# Nanobody mutations at the interface with a response regulator

The target is a response regulator transcription factor from Pseudomonadota.

Target sequence: MTTRLIGLADDYPVIIDALAGKLAQAGGFGVAFQARTGEQLLQALKDKPCELLVTDYSMKQGTLGGDGLAMVERVLRQCPGLKVVVFTMLSNRALFSQLTKLGVHGIVSKNDQMSEVLAAIRAIDANSAPPYCSPSVREQVAMPAVGNAPLQRLSPSEREVARLFAEGKTLDEIAAHLHRAKSTIATHKQNAMQKLGIANNADLICYAYEVGIV

Starting nanobody, numbered sequentially along the chain: EVQLVESGGGVVQPGGSLRLSCAASGFTLSDDPMYWYRQAAGIERELIASIYISGRTNYVDSVKGRFTISRDNSENTMYLQMNSLRAEDTGLYYCAKPPEGYFFFDPQKNLDLLVWGQGTLVTVSS

Predicted structure:
Amino acid sequence: MTTRLIGLADDYPVIIDALAGKLAQAGGFGVAFQARTGEQLLQALKDKPCELLVTDYSMKQGTLGGDGLAMVERVLRQCPGLKVVVFTMLSNRALFSQLTKLGVHGIVSKNDQMSEVLAAIRAIDANSAPPYCSPSVREQVAMPAVGNAPLQRLSPSEREVARLFAEGKTLDEIAAHLHRAKSTIATHKQNAMQKLGIANNADLICYAYEVGIV
Amino acid sequence: EVQLVESGGGVVQPGGSLRLSCAASGFTLSDDPMYWYRQAAGIERELIASIYISGRTNYVDSVKGRFTISRDNSENTMYLQMNSLRAEDTGLYYCAKPPEGYFFFDPQKNLDLLVWGQGTLVTVSS
């Protein structure tokens, strides 16, 4: 028996198709399931056992807590023999540190060649103690830990807006909550992201969880 | 003020069992991955078991199926249950945690950076 069963999870079907194609080209792999939300992923893991999961970190079509660190931690807790490779567009050093502490087996950036997923699988077969990290991920984690973009650089207003956004409120909801114009909230959010060196909403949310403001 | 204190080592016959403990102070054990290492005479310390904050564990092939790493968060203590002990398991056993302030840490390559306990001796002999 040489065929290894791989689960695929990503909210974009084109990514799932590309991963399945890459596995087929390499030979020796079968796709056990395809999931587009964390809820589908968790159900598929119960119904269709697999040896290894390649999953996105951010799956926006799910419910609250159905992606991100909470989803990855739940997968690792509920499926103790499962090998987990996170395949993500996110490029936050703090995220990569938390994934490593959770015990994922590989972290592959979508900015790297898709063949890096196969490289991760091979590294996991060698029983590597740290996760396999694709080149872009390795570059990010080479920098010193903690304090890269400290909360102290944010004004009190910027910090509060970042917190409420990471809790899941829309800009309109934050504006209503803080009794401010929506344009003021948008400015605070953008300034917070600029000061933190964060370019997208998913990275802001990850940062907030990592530093403990959510 | 971070400290790790191992205990539970001793002399045991082949096929026997021991449970090692690693009591942690100065930090919350469940907030970091934790490791067990073994050192035989004249050999460098070898990573043998890991437990991550998710509860996921990892073992080297030589102990897989025989050793179990676990933790009790209420006692801030990690354990290594060692079953079916063999003569080649003889050595000093150390618990360790990653250094503060690193985003990524390779526990197989940068041993000098780890926070170590004092070690506890396990002797497996007839």

All structures and effects described here are computed predictions, plausible but untested by experiment.

## CDR3 and the target helix around S97

The first variant pairs Y59→S in CDR2 with F103→Q in CDR3. Binder Y59 has no stable contact, while F103 rests against target R93, A94 and S97 and makes a backbone hydrogen bond to S97. The prediction: essentially no change in binding, so the starting design stays. Q103 keeps that bond, adds one to target R93 and touches A145, while S59 grazes target N127. Losing the salt bridge from binder D32 to target K101 may offset these gains.

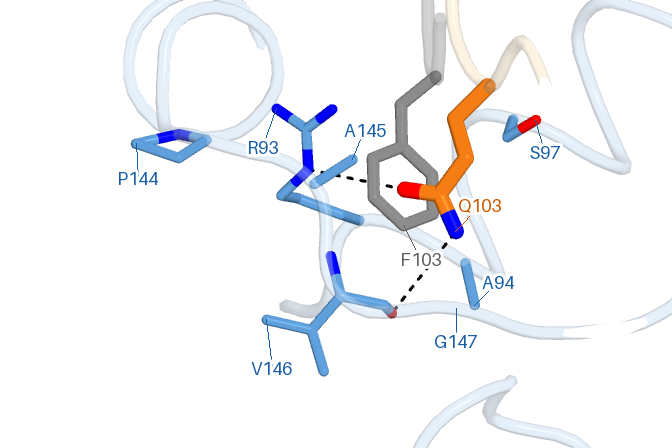
F103→Q beside target R93, A94, S97 and A145, with the old side chain gray, the new one orange and target residues blue. Here and below, any dashes link polar atoms that lie close in one sampled model; the text counts only contacts that most of the models share.

What is modeled next is F103→Y with Q108→R, changing the same ring and a glutamine that lies against target A129. Binding appears unaffected, and neither mutation is kept. Y103 touches target R93 and N148 but lacks the bond to S97, and R108 still meets target A129. The ring seems to trade one set of contacts for a comparable one.

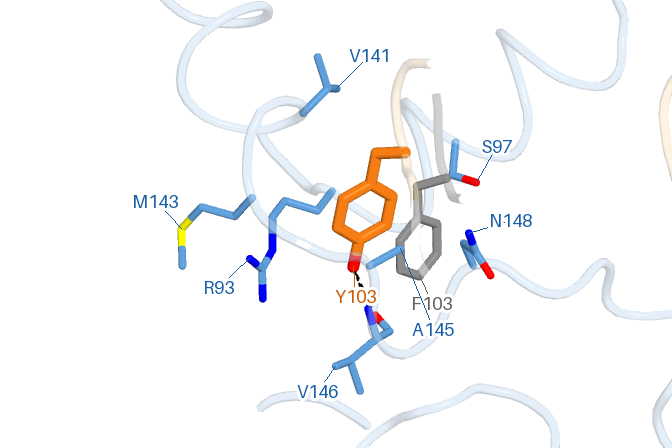
F103→Y among target R93, S97 and N148.

Variant S54→Q with F103→E alters that ring and a CDR2 serine that nestles against target L76 and L102, hydrogen-bonding to R77 and the L102 backbone. It is predicted to be strongly affinity-lowering and is dropped. No reliable bound structure emerges. Glutamine may be too long for the serine's niche, though the new negative charge could also contribute.

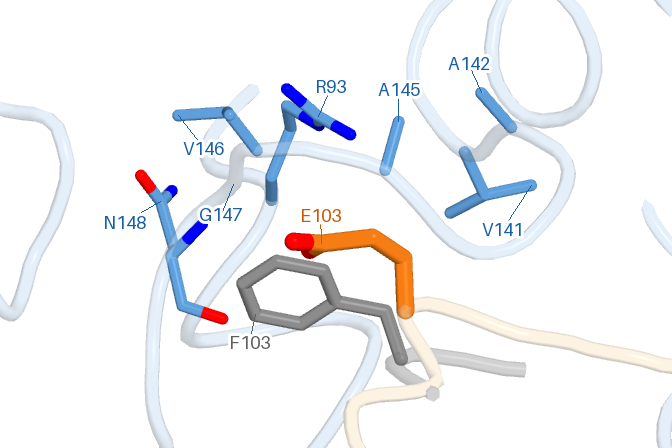
F103→E near target R93, V141 and A145.

Consider P99→I with F104→V. Binder P99 makes no lasting contact, while F104 lies against target T100, P131, C133 and V141. Predicted affinity is raised, and this becomes the best design so far. Neither new residue holds a steady contact, but the binder shifts, and its R56 leaves target G103 to bond with the backbones of L76 and C79. The benefit may be indirect, through a reshaped CDR3, and cannot be assigned to either mutation alone.

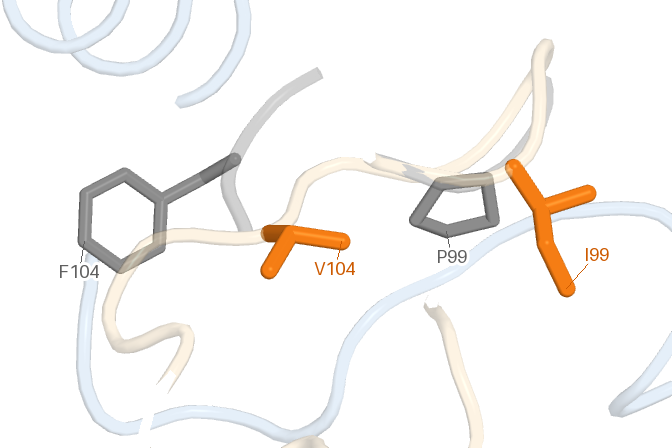
F104→V and P99→I, with the old binder overlaid on the new pose and no target residue near enough to draw.

## CDR2, neighboring loops and the target patch around L76 and L102

R56→N with Y102→N replaces an arginine that bonds to the backbones of target L76, C79 and L82, and a tyrosine that skims target A145, N148 and P150. The computed effect on binding is favorable, and both mutations are carried forward. N56 only brushes the target, while N102 settles against target A94. As the binder moves, V104 reaches target F96, and F103 swaps its packing on the helix for a backbone bond to target S97. Position 102 is a plausible source of the gain, but it is not tested alone.

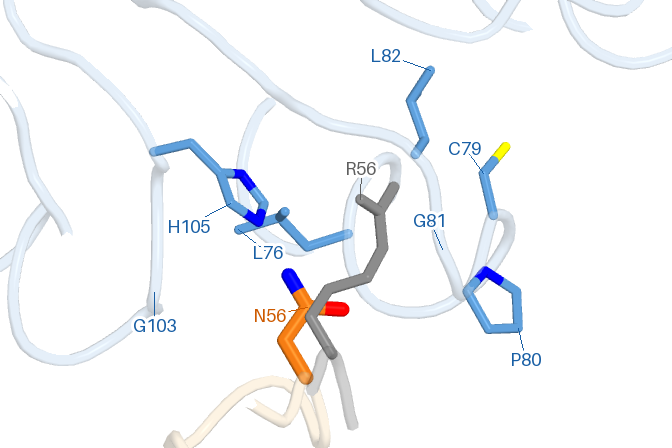
R56→N beside target L76, C79, P80 and L82.

S54→M with L113→H changes the serine bonded to the target L102 backbone and a leucine in faint contact with target N148. The prediction: a worse binder, which is not kept. M54 touches target E73, R77 and L102, but the pose shifts, breaking the backbone bonds from binder I53 to target R77 and from binder F103 to target S97. The longer side chain may push CDR2 out of its seat.

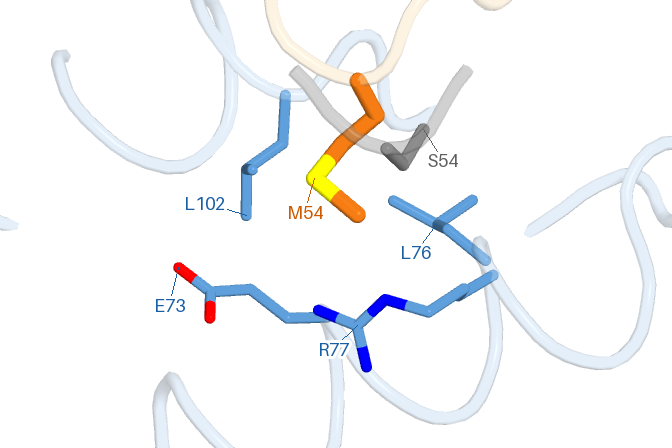
S54→M among target E73, L76, R77 and L102.

Here the mutations are D32→S and Y59→L. In the best design so far, D32 only grazes target K101, and the Y59 backbone bonds to target N127. Modeled binding appears unaffected, so both are set aside. S32 has no stable contact, and L59 keeps the bond, which probably explains the tolerance at 59: a main-chain bond need not depend on the ring.

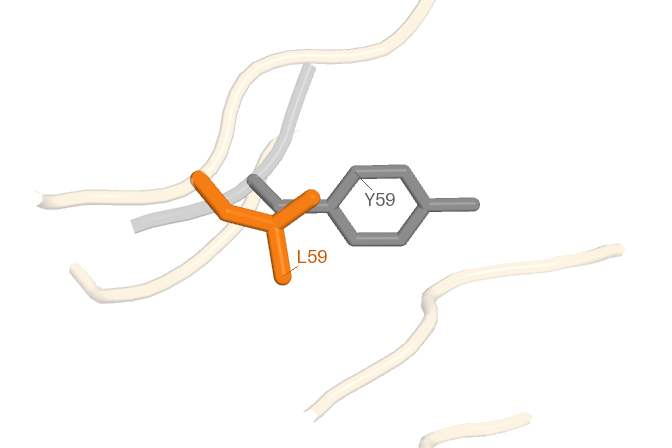
Y59→L, with no target residue close enough to show.

Variant P33→S with Y52→M replaces two residues that press on target K101, the tyrosine also covering target L102, G103 and P130. It is predicted to be sharply affinity-lowering and is discarded. The binder cannot be placed with confidence. The rigid proline and broad aromatic ring may form a surface that more flexible side chains cannot reproduce.

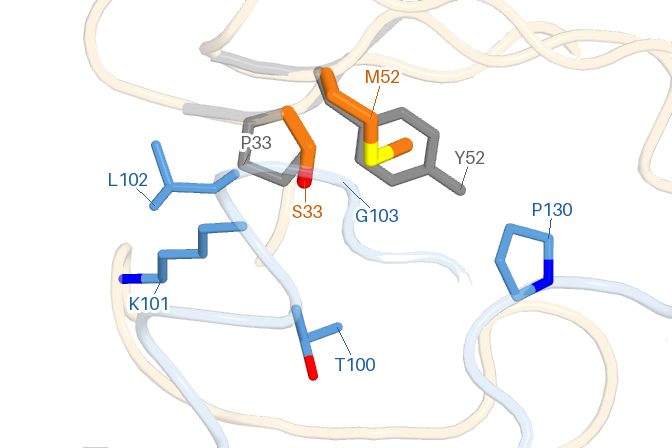
Y52→M and P33→S, overlaid on the earlier design's pose beside target K101, L102, G103 and P130.

Consider I99→P with N102→Y, which restores two starting residues. Binder I99 lightly touches target P150, and N102 rests on target A94. Predicted affinity is greatly lowered, so I99 and N102 stay. In the shifted pose P99 has no steady partner, and Y102 lies against target A149 and P150. At least one of I99 and N102 therefore seems important, perhaps for the shape of CDR3.

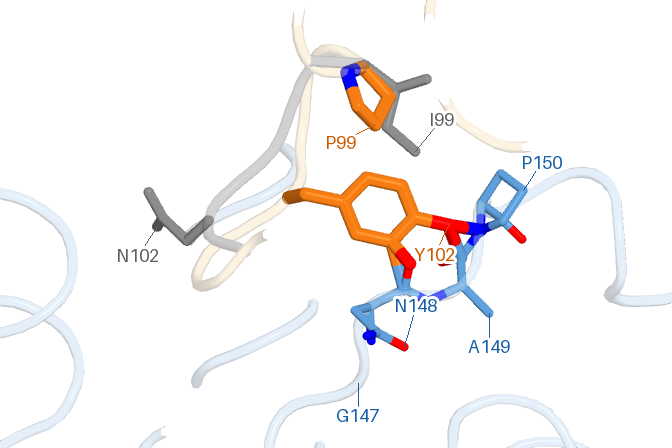
N102→Y and I99→P near target A149 and P150, with the old binder overlaid on the new pose.

Y52→M with F103→S removes the ring covering target K101 to G103, along with a phenylalanine that touches target N148 and bonds through its backbone to S97. The computed effect is highly unfavorable, and the pair is rejected. No dependable pose is found. Both variants containing M52 end this way, which suggests that Y52 matters, although neither isolates it.

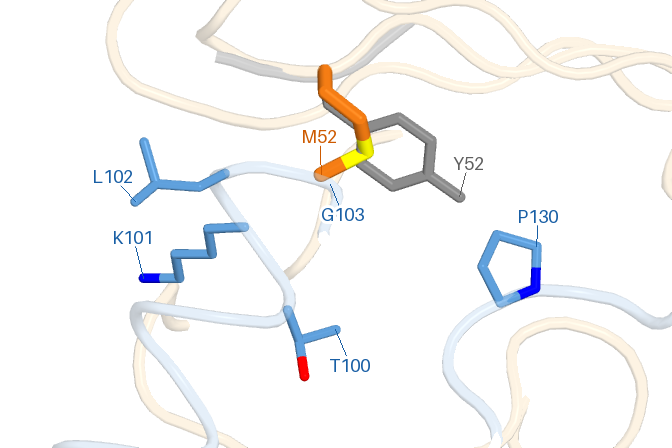
Y52→M, overlaid on the earlier design's pose next to target K101, L102 and G103.

N56→Y with Q108→W puts aromatics in place of an asparagine that brushes target L76, P80, G103 and H105 and a glutamine lying on target A129. The prediction: a much worse binder, which is not kept. Y56 meets target H105 and W108 stays on target A129, but binder Y59 and D61 lose their hydrogen bonds to target N127. The added bulk may pry this edge of the interface apart.

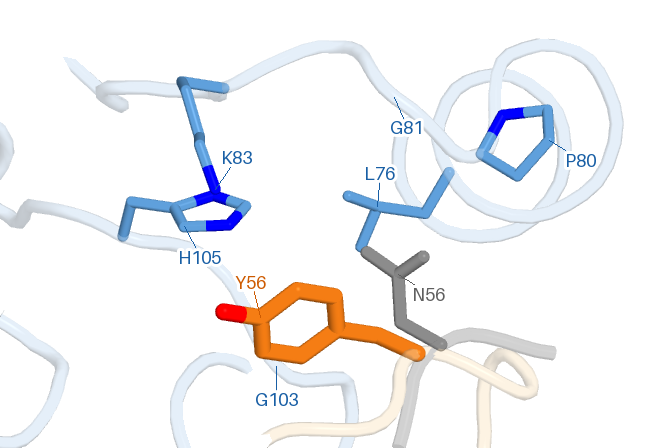
N56→Y near target L76, P80, G103 and H105.

What is modeled in this case is N56→R with N58→D, changing that same lightly engaged asparagine and another that lies on target P130. The pair appears to enhance binding and becomes the best design so far. R56 packs against and hydrogen-bonds to target H105 and the G103 backbone, as it does in the starting design, while D58 just reaches target S128. The pose shifts so that binder I99 meets target Q152, N102 meets target R93, and E100 forms a salt bridge with target R159. Arginine's reach and these CDR3 contacts probably both help, but the two mutations' shares are unknown.

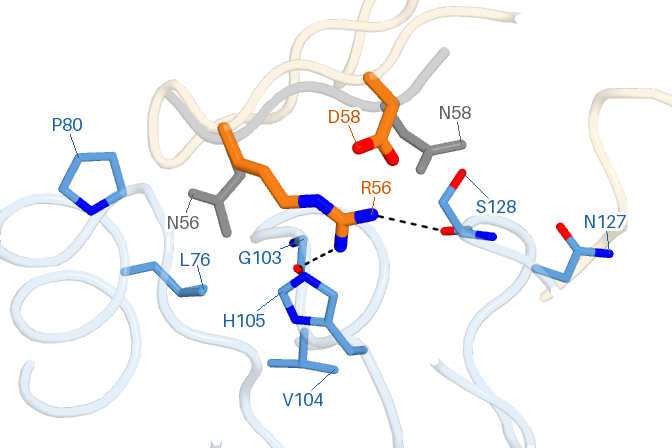
N56→R and N58→D beside target G103, H105 and S128.

Variant S54→M with R56→Q replaces the side chains that bond to the backbones of target L102 and G103, respectively. It is predicted to be strongly affinity-lowering and is dropped. There is no trustworthy pose to inspect. Methionine may crowd the serine's niche, while glutamine lacks arginine's length and charge.

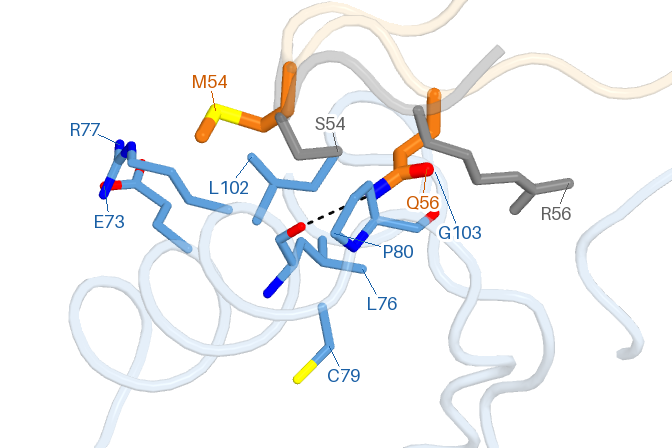
R56→Q and S54→M near target L76, R77, L102 and G103.

## CDR3 and the target surface around P130, V141 and R159

Consider E100→R with D106→I. Binder E100 pairs with target R159, and D106 lies against target P130. Relative to the best design so far, predicted affinity is greatly lowered, so both acidic residues stay. R100 finds no stable partner, and I106 only grazes target P131. Binder I99 also leaves target Q152, and V104 loses a backbone bond to target V141. Placing a positive charge opposite R159 is a likely cause, though I106 may contribute.

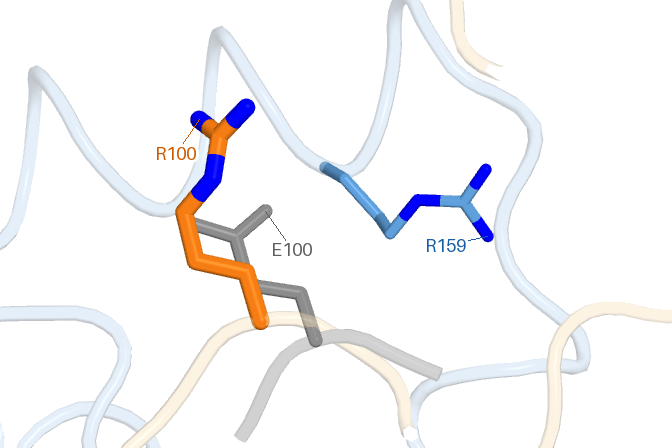
E100→R beside target R159.

F105→I with L114→D changes two residues in only glancing contact with target P130 and Q152, respectively. The computed effect is very unfavorable, and neither is kept. I105 reaches target V141, but the binder shifts and loses its salt bridge to target R159, along with the contacts from I99 to target Q152 and from N102 to target R93. The original hydrophobic residues may support the fold of CDR3 despite touching so little of the target.

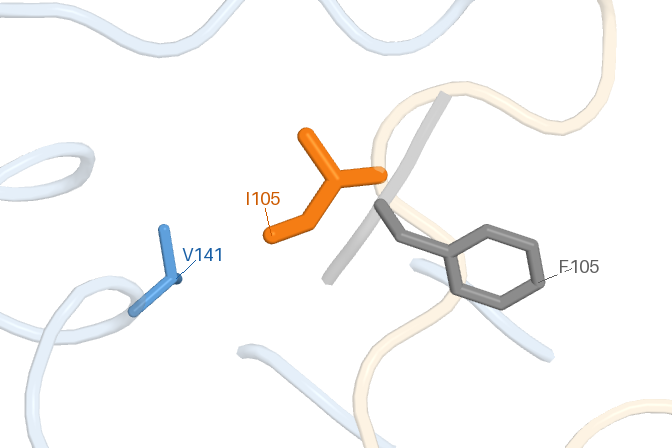
F105→I near target V141, with the old binder overlaid on the new pose.

N102→V with F103→I replaces an asparagine resting on target R93 and A94 and a phenylalanine that now touches target M143 and P144, its backbone bonded to S97. The prediction: about the same binding, so the best design so far stands. V102 has no steady contact, whereas I103 fits against target R93, S97 and V141 and makes a backbone bond to T100. These contacts may compensate for the shifted pose losing the salt bridge to target R159.

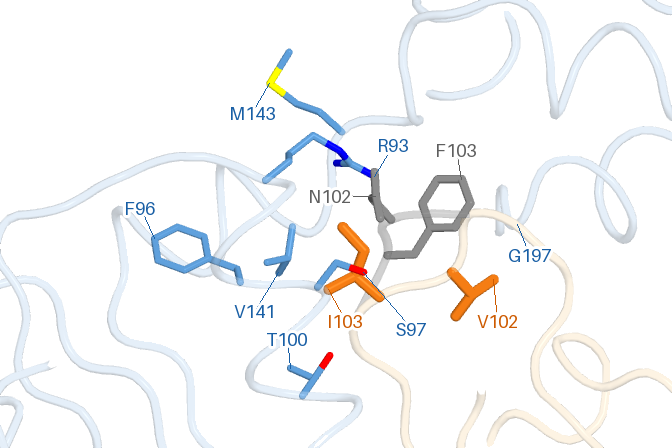
F103→I and N102→V among target R93, S97, T100 and V141.

The next mutations are S54→K and F105→Y, at the serine tucked against target L76 and the ring that skims target P130. They appear to impair modeled binding severely and are discarded. The bound arrangement is uncertain. Lysine would put bulk and positive charge near target R77, and every variant with a longer residue at 54 fares worse, though always alongside a second mutation.

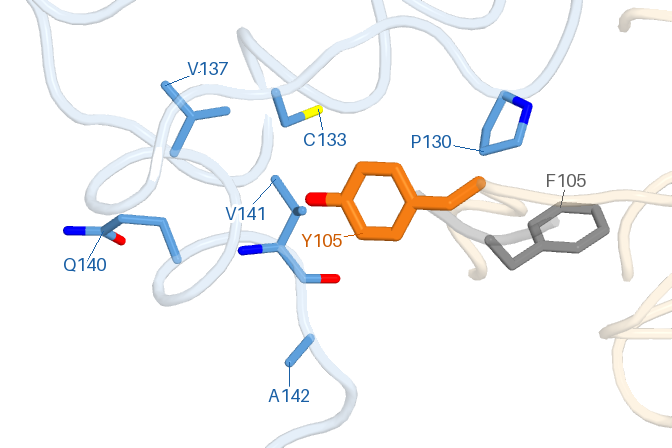
F105→Y, overlaid on the earlier design's pose near target P130, C133 and V141.

Variant R56→L with V104→W replaces the arginine bonded to target G103 and H105, and a valine that sits against target T100, P131 and V141, sharing a backbone bond with V141. It is predicted to be strongly affinity-lowering and is not kept. No convincing complex is modeled. Leucine cannot supply arginine's side-chain hydrogen bonds, and tryptophan may overfill a site that accepts valine or phenylalanine.

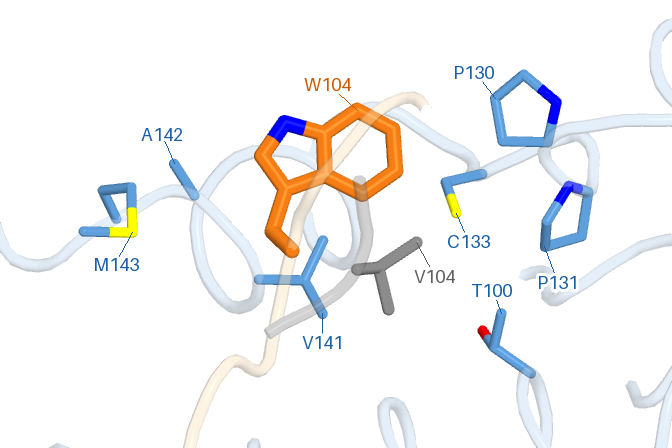
V104→W, overlaid on the earlier design's pose among target T100, P131 and V141.

## The whole interface

The best design overall carries N58→D, P99→I, Y102→N and F104→V, with arginine restored at 56. It is predicted to bind far better than the starting nanobody, and its interface is modeled with confidence.

Final sequence: EVQLVESGGGVVQPGGSLRLSCAASGFTLSDDPMYWYRQAAGIERELIASIYISGRTDYVDSVKGRFTISRDNSENTMYLQMNSLRAEDTGLYYCAKPIEGNFVFDPQKNLDLLVWGQGTLVTVSS

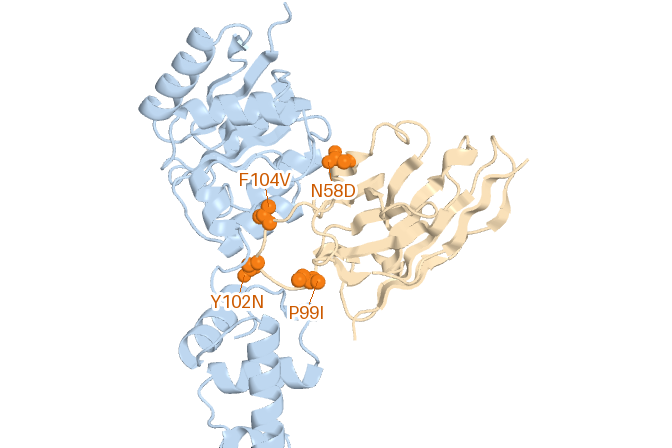
The whole final complex, with the target pale blue, the binder pale orange and side chains that differ from the start as orange spheres.

The predictions favor keeping the CDR1 and CDR2 grip around target K101 to G103. This takes an aromatic at binder 52, proline at 33, isoleucine with its backbone bonds at 53, and a small hydrogen-bonding residue at 54. Arginine at 56 reaches target G103 and H105, although asparagine also serves in one improved design. Binder D32 pairs with target K101 but appears replaceable.

In CDR3, they favor the combination of isoleucine at 99, asparagine at 102 against target R93 and A94, and a compact hydrophobic residue at 104 beside target V141. An acidic residue at 100 suits target R159. Binder 103 is more permissive, with glutamine, tyrosine and isoleucine each appearing in neutral variants.

Because all mutations come in pairs, the warnings about single positions are inferences. The predictions argue against longer side chains at binder 54, loss of the ring at 52, tyrosine or leucine at 56, a positive charge at 100 and tryptophan at 104. They also suggest caution with binder F105, D106 and L114, which touch little of the target but may hold CDR3 in shape.